Substitutions in a minibinder against COP9 signalosome complex subunit 7a

Target sequence: MTNMKDSATTTASSSSNPLEQFVLLAKSAKGAAAMELIRQVLSAPGVHVFGELLDMPNIKELENGPNINYYRTLKLFAYGTYRQYLENKDQLLELSIAEKKKLQHLTIVTLATKLKVRFL

Starting binder sequence: EISFEAFLEAFAKMKFSHDPKALEKPIREIMRFLKELVRKAKRKGRDKEDVEELDELEEIFKELQ

Predicted starting complex, target first:
């Protein structure tokens, strides 16, 4: 009997919908695991919507603990703006250059959508 | 002629392209379009909240160029 198993399952489980992977992980991620999940999702390419993840019980529980800065940062990406990041840095995670660019792009979309109603 | 909303949607889709040079022109066009929209809106004398949002967009455009 050959002893070749388990190696064929090392293929990344990520596929066409990376947010779905993070949501599934968040169902069981608590404490430090939830914090690491947030760090990963902020930098993850292709993930631009965060409201579903923010509303999950394990993520919301961070709001009541010493790691509220993780929760606040995810909420900022879900509903906030880049200016809010600049004004509240001491209450948030420090962002990489890539994470800052993602937040800037999200802010452009958010503000342009709001202004579209007023000017277009 | 592409509507403003279609332009933003195209921009979001292009962020996932494997060729970063293919994104340079569409990003510049989106930023140019938004800069013109901001300039036009400011000349109409919009309320304070609109002005603050337009100023935020301009600050972001300066950092991204």
């Amino acid at each position: 009997m050959t002893n070749m198993k388990d190696s064929a399952t090392t293929t990344a489980s990520s596929s066409s919908n990376p947010l779905e992977q993070f949501v599934l992980l968040a169902k069981s991620a608590k404490g430090a695991a939830a914090m690491e999940l947030i760090r990963q999702v902020l930098s993850a390419p292709g993930v631009h919507v965060f409201g579903e993840l923010l509303d999950m019980p394990n993520i919301k529980e961070l709001e009541n603990g010493p790691n509220i800065n993780y929760y606040r940062t995810l909420k900022l990406f879900a509903y906030g703006t880049y200016r809010q990041y600049l004004e509240n840095k001491d209450q948030l995670l420090e962002l990489s250059i890539a994470e800052k660019k993602k937040l800037q792009h999200l802010t452009i979309v958010t503000l342009a959508t709001k202004l579209k109603v007023r000017f277009l | 002629e592409i509507s403003f909303e279609a332009f933003l949607e195209a921009f979001a889709k292009m962020k996932f392209s494997h060729d970063p040079k293919a994104l340079e022109k569409p990003i510049r066009e989106i930023m140019r379009f938004l800069k013109e929209l901001v300039r036009k809106a400011k000349r109409k004398g919009r309320d304070k909240e609109d002005v603050e949002e337009l100023d935020e967009l301009e600050e972001i455009f300066k950092e991204l160029q």

The target was COP9 signalosome complex subunit 7a from Neoptera, possibly a single domain of it. The site was largely helical, with a hydrophobic strip formed by target Ile108, Leu111, Ala112, Leu115 and Phe119. Around it lay basic Arg83, Lys114, Lys116 and Arg118, and polar Thr81, Tyr82 and Gln104. The starting binder, 65 residues in three helices, met this surface mainly through helix 3 and served as the first lead. All structures were computed, and every binding outcome was inferred from them rather than measured.

In round 1, Phe16 to Trp, Leu57 to Gly and Ile60 to Glu were predicted to impair binding greatly. Binder Phe16 had no consistent contact, but on helix 3 Leu57 had rested against target Ile108 and Leu111, and Ile60 against Tyr82, Gln104, Thr107 and Ile108. The variant could not be placed reliably and was dropped. Glycine removes a side chain and destabilizes helices, while glutamate is costly to bury, so either could have disrupted this patch.

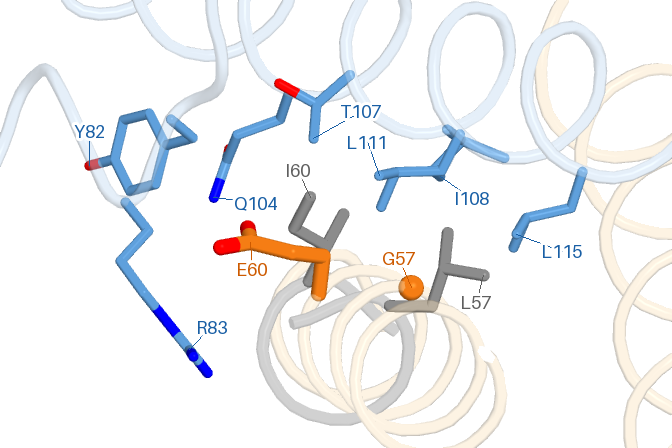
Ile60 to Glu and Leu57 to Gly near target Tyr82, Ile108 and Leu111, with old side chains in gray, new ones in orange and target residues in blue. Only one of the repeated predictions is pictured each time, with dashes for its possible hydrogen bonds; some don't hold up in repeat predictions, and the text doesn't count them.

Once round 2 had introduced Phe11 to Leu, Phe16 to Asn and Glu52 to Asp, predicted affinity was about unchanged. On helix 1, Leu11 reached target Val109, where Phe11 had lacked a steady partner, and position 16 stayed unengaged. Asp52 lost a backbone hydrogen bond to target Arg83, while binder Lys15 gained one to His48 and binder Leu8 met Lys116. Gains and losses may have balanced, and the lead was kept.

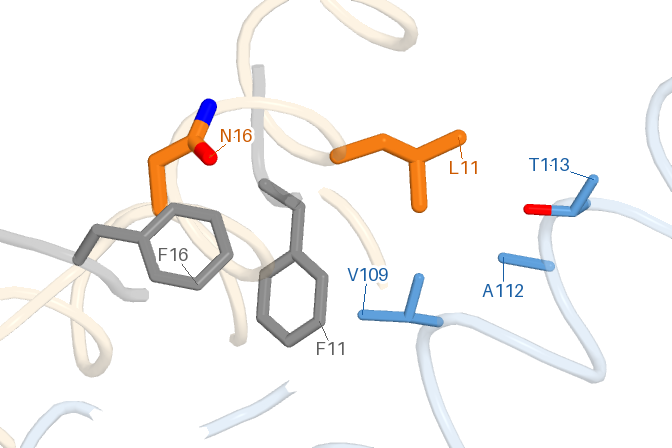
Phe11 to Leu and Phe16 to Asn with target Val109, Ala112 and Thr113, the old binder overlaid on the new pose.

The round 3 binder, with Phe4 to His, Phe11 to Leu and Leu54 to Ile, was expected to bind about as avidly as the current lead. His4 kept target Lys116 but lost Leu120, Leu11 again found Val109, and Ile54 preserved the contact with Leu115. Binder Phe7 also reached Lys116. These substitutions were not retained.

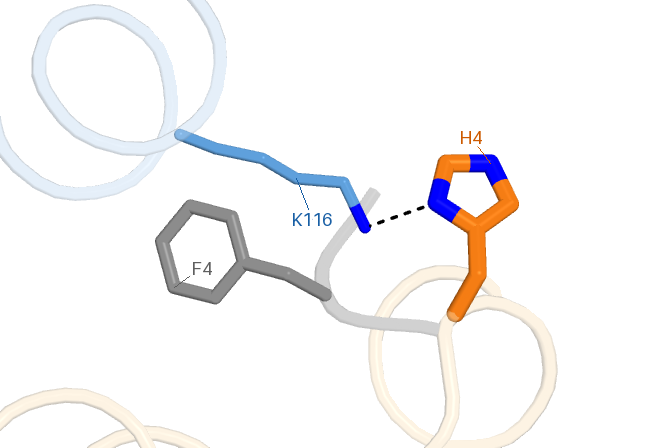
Phe4 to His beside target Lys116, the old binder overlaid on the new pose.

Round 4 modelled Glu56 to Ser and Phe61 to Gln, which appeared to impair predicted binding and were discarded. On helix 3, Glu56 had hydrogen-bonded to target Thr81 and the Arg83 backbone while lying against Arg83 and Leu111, and Phe61 had covered Ile108. No dependable pose emerged. Serine was perhaps too short to make those bonds, and glutamine too polar to replace the ring.

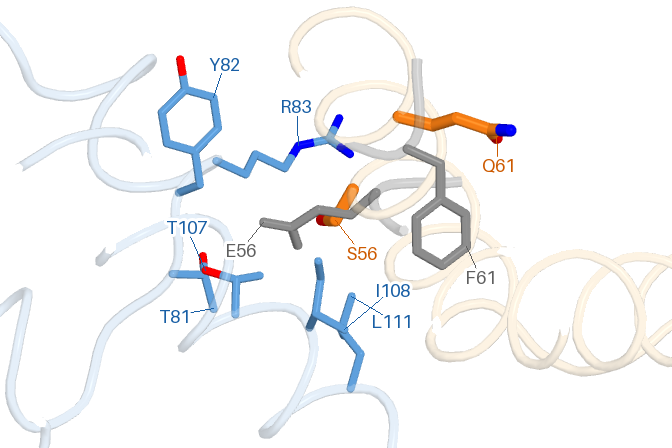
Glu56 to Ser and Phe61 to Gln near target Thr81, Arg83 and Ile108.

In round 5, the computed effect of Phe11 to Met and Ile60 to Tyr on binding was strongly negative. The binder's position became uncertain, and the lead stood. Position 11 had tolerated leucine, so the likelier cause was a bulky ring in the space Ile60 had filled between target Tyr82 and Ile108.

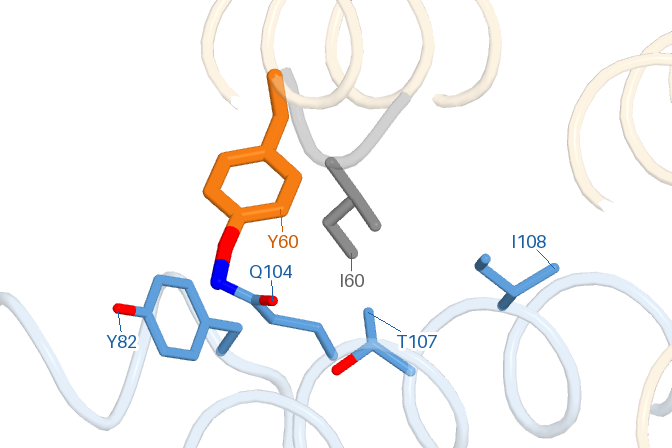
Ile60 to Tyr among target Tyr82, Gln104, Thr107 and Ile108.

In round 6, Leu34 to Asp and Glu56 to Arg were predicted to weaken binding severely. Leu34, on helix 2, had contacted target Ile108 and Ala112, a nonpolar surface ill suited to aspartate. Arg56 would have brought positive charge beside target Arg83. Either might explain why this variant, also dropped, had no well-defined pose.

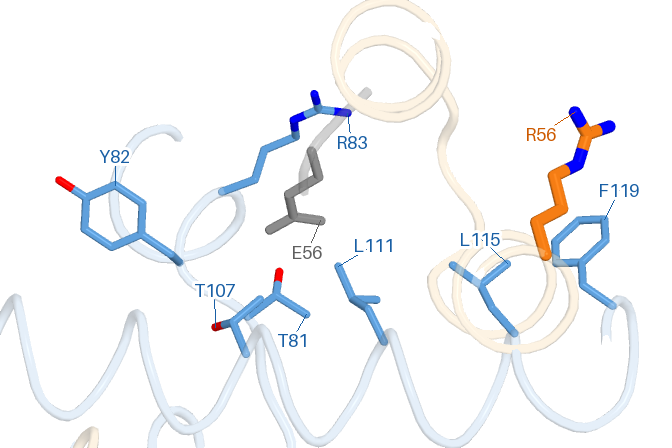
Glu56 to Arg near target Thr81, Arg83 and Leu111, the variant overlaid on the earlier pose.

With Leu37 to Met, Glu59 to Val and Glu63 to Pro in the sequence in round 7, predicted affinity was much lower. Leu37 on helix 2 had touched target Phe119. On helix 3, Glu59 had formed a salt bridge with target Arg83, and Glu63 had hydrogen-bonded to Tyr82 and Gln104. Neither valine nor proline can supply those bonds, and proline may also have distorted the helix. The complex was not reliably modelled, and the lead remained.

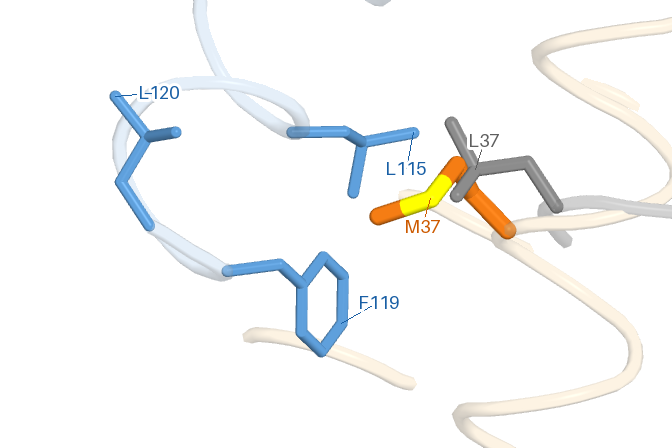
Leu37 to Met near target Leu115, Phe119 and Leu120.

The round 8 binder, carrying Glu5 to Met, Asp47 to Gly and Glu56 to Lys, was expected to bind less avidly than the current lead and was set aside. Neither Glu5 on helix 1 nor Asp47 in a loop had engaged the target consistently. This pointed to the loss of Glu56 beside target Thr81 and Arg83, although there was no trustworthy pose to confirm it.

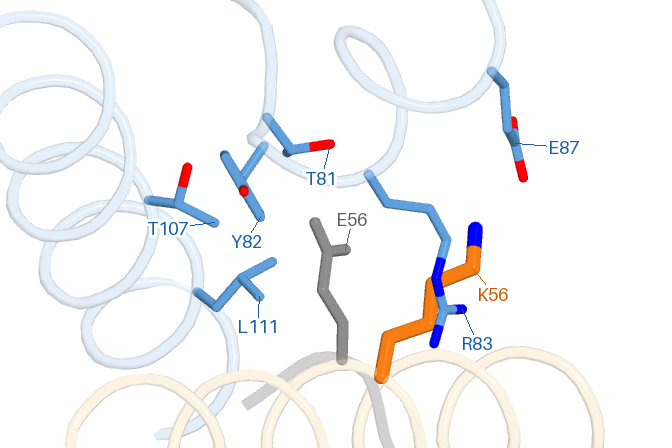
Glu56 to Lys near target Thr81, Arg83 and Glu87, the variant overlaid on the earlier pose.

Round 9 examined Phe11 to Asn, Leu34 to Tyr and Glu63 to Tyr, which appeared to impair binding in the model and were not kept. The placement was again uncertain. Tyr34 may have crowded target Ile108 and Ala112, and Tyr63 may have failed to reproduce glutamate's hydrogen bonds to Tyr82 and Gln104.

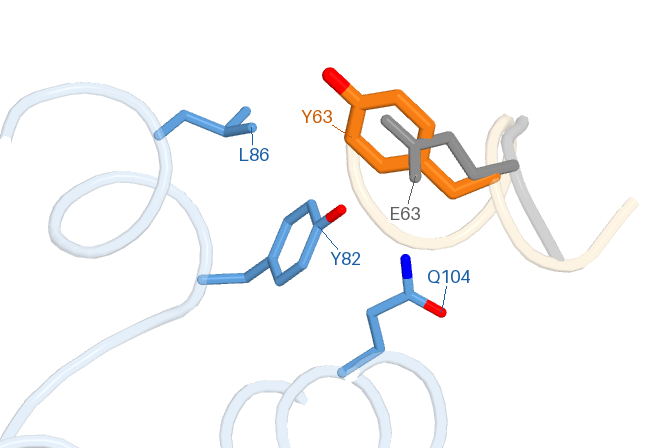
Glu63 to Tyr near target Tyr82, Leu86 and Gln104.

In round 10, the predicted effect of Lys15 to Gln and Asp47 to Leu on binding was roughly neutral. On helix 1, Gln15 settled against target His48, which lysine had only grazed, while loop position 47 still had no regular partner. The lead was unchanged.

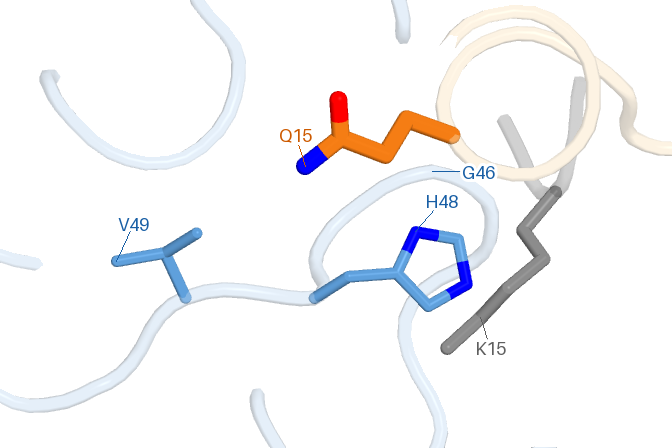
Lys15 to Gln near target Gly46, His48 and Val49, the old binder overlaid on the new pose.

In round 11, Glu56 to His, Leu57 to Ile and Glu63 to Gln were predicted to impair binding. They removed the carboxylates facing target Thr81, Tyr82 and Gln104 and altered the branching of the side chain over Ile108 and Leu111. Without a credible pose, polar and steric explanations could not be separated. The variant was dropped.

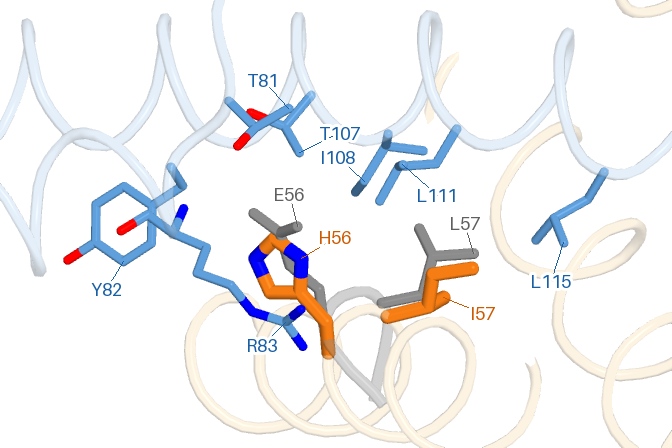
Glu56 to His and Leu57 to Ile near target Thr81, Arg83, Ile108 and Leu111.

Once round 12 had introduced Ala41 to Leu, Asp50 to Thr and Glu53 to Ile, predicted affinity was higher. On helix 3, Ile53 gave up a salt bridge with target Lys114 but lay against that residue and Leu115, as well as Leu111. Thr50 replaced a salt bridge to target Arg118 with a hydrogen bond, and binder Asp47 took up the charge pairing. Leu41, in the loop, stayed on target Phe119.

Elsewhere, binder Phe11 gained target Ala112 and binder Met31 gained Ile108. Binder Phe4 left Lys116, and Glu52 and Glu56 lost their backbone-mediated bonds with Arg83. Fuller coverage of the hydrophobic strip plausibly outweighed these losses, though no single substitution could be credited. All three were carried forward in the new lead.

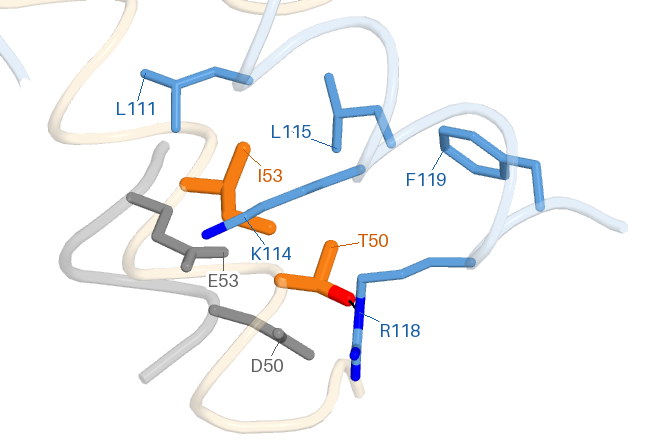
Glu53 to Ile and Asp50 to Thr near target Leu111, Lys114, Leu115 and Arg118.

The round 13 binder, with Phe11 to His, Glu52 to Phe and Glu56 to Phe, was expected to bind far less avidly than the current lead. In that lead, Phe11 covered target Val109, Ala112 and Thr113, Glu52 only brushed Arg83, and Glu56 still bonded to Thr81. The variant could not be positioned with confidence and was discarded. A more polar residue at 11 and the loss of Glu56 were both plausible causes.

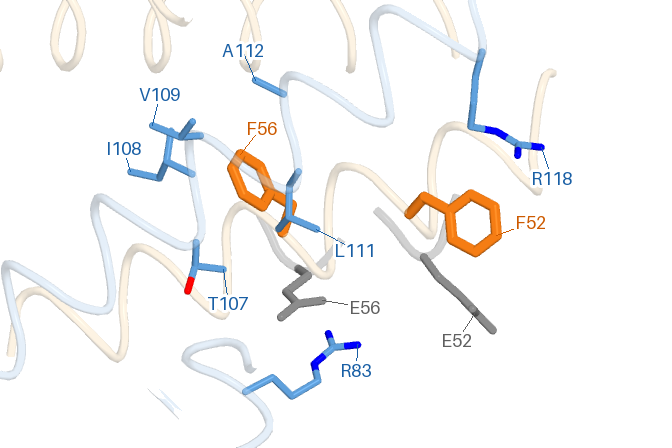
Glu56 to Phe and Glu52 to Phe with target Arg83, Thr107 and Leu111, the variant overlaid on the earlier pose.

Round 14 modelled Phe11 to Leu and Glu59 to Asp, which appeared to leave predicted binding largely unaffected. Leu11 kept target Val109 and Ala112 but lost Thr113, and the shorter Asp59 maintained the salt bridge with Arg83. The current lead was retained.

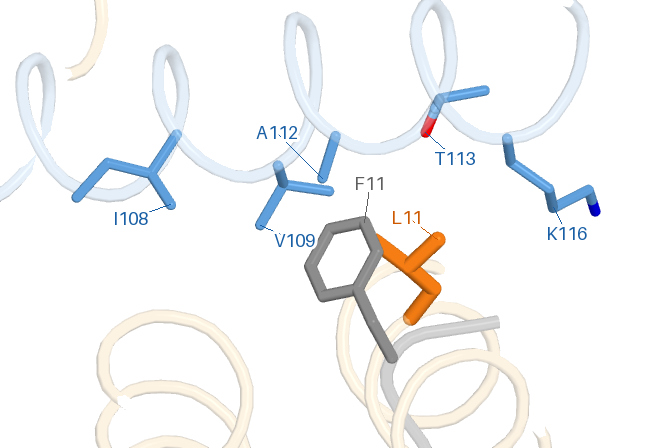
Phe11 to Leu near target Val109, Ala112 and Thr113.

In round 15, the computed effect of Phe11 to Leu and Ile27 to Met on binding was strongly positive. Leu11 kept target Ala112 and exchanged Val109 and Thr113 for Lys116. On helix 2, Met27 lay against target His105, as isoleucine had. Binder Glu63 recovered its hydrogen bond to target Gln104, while binder Glu49 and Leu54 lost packing against Arg118 and Leu115, respectively. Earlier variants containing Leu11 had been neutral, which suggested a role for the flexible methionine or for the combination, but the contacts did not explain so large a gain. This variant became the current lead.

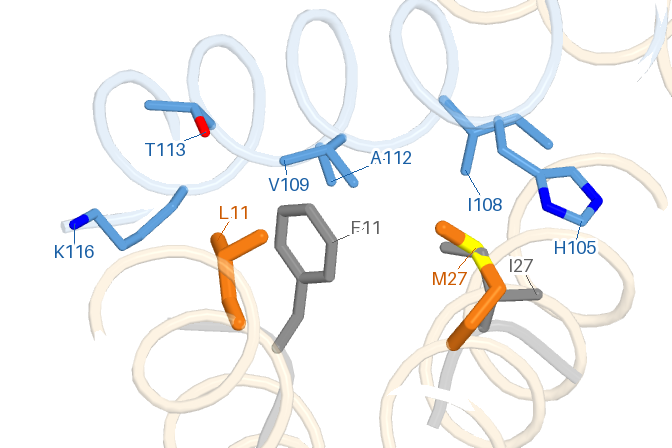
Phe11 to Leu and Ile27 to Met near target His105, Ala112 and Lys116.

In round 16, Leu8 to Val, Leu23 to Tyr and Arg32 to His probably made little difference to predicted binding. Val8 on helix 1 stayed against target Lys116, Tyr23 on helix 2 stayed against His48, and position 32 remained unengaged. Binder Phe4 gained target Phe119 as binder Met14 lost Val109. The substitutions were not adopted.

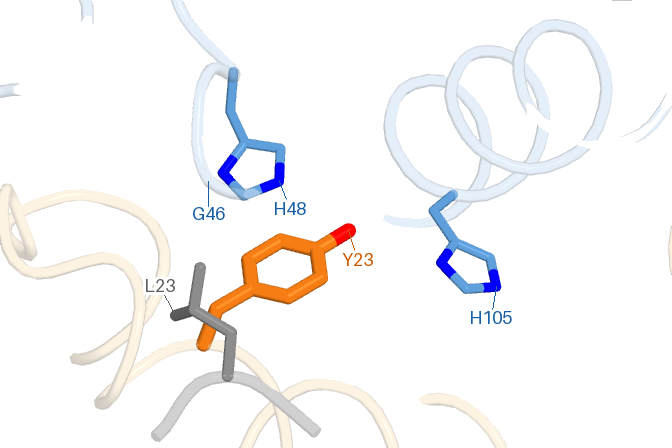
Leu23 to Tyr near target Gly46, His48 and His105.

With Leu11 to Val, Asp19 to Met and Leu57 to Ala in place in round 17, predicted affinity was much lower. Ala57 lost target Ile108 and scarcely reached Leu111, Val11 moved from Ala112 and Lys116 to Val109, and loop position 19 made no lasting contact before or after. The whole binder shifted: its Met27, Met31 and Leu34 found new partners, while its Phe7, Met14 and Pro20 lost contacts. The smaller side chains probably left the interface underfilled, and the variant was dropped.

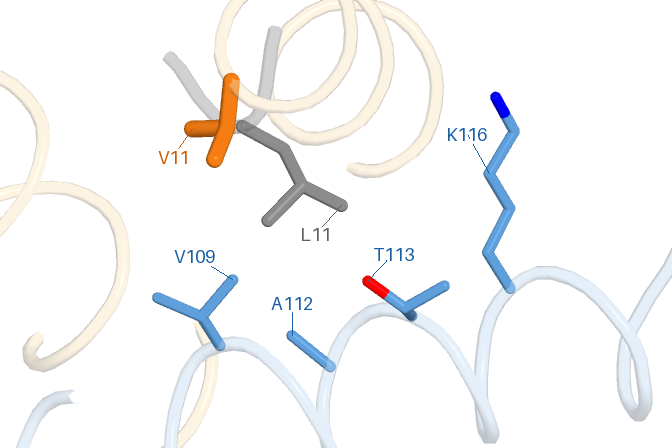
Leu11 to Val near target Val109, Ala112 and Lys116.

The best design overall came from round 15 and was predicted to bind far better than the start, with a confidently modelled interface. It carried Phe11 to Leu, Ile27 to Met, Ala41 to Leu, Asp50 to Thr and Glu53 to Ile.

Final binder sequence: EISFEAFLEALAKMKFSHDPKALEKPMREIMRFLKELVRKLKRKGRDKETVEILDELEEIFKELQ

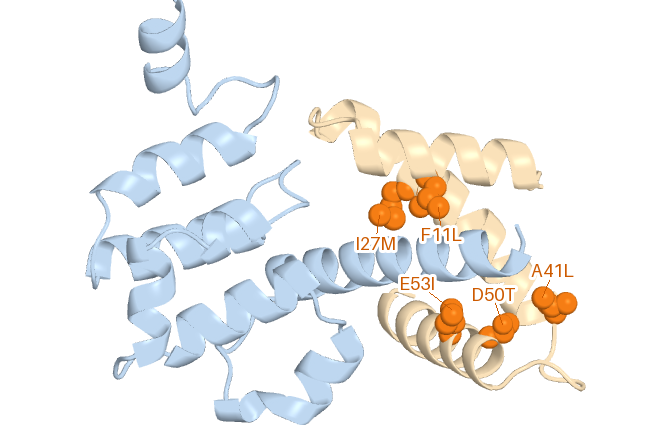
The final complex, with the target in pale blue, the binder in pale orange and side chains that differ from the start as orange spheres.

The predictions favored a binder whose helix 3 covered the target's hydrophobic strip with aliphatic Ile53, Leu57 and Ile60, supported by Phe61. Along the edge, they favored binder Glu56 at target Thr81, Glu63 at Tyr82 and Gln104, and either acidic residue at 59 opposite Arg83. Binder Asp47, Glu49 and Thr50 supplied partners for target Arg118. On the binder's other helices, nonpolar Leu11, Met27, Met31 and Leu34 extended the coverage from target His105 to Lys116, while positions 8, 15 and 23 tolerated the changes tried.

Substitutions always came in groups, so the preferences at single positions remained inferences. Every variant that replaced binder Glu56 or Glu63 had weaker predicted binding. The predictions also disfavored variants that shrank Leu57, put a charge or a large ring at 34 or 60, or introduced glycine or proline into helix 3.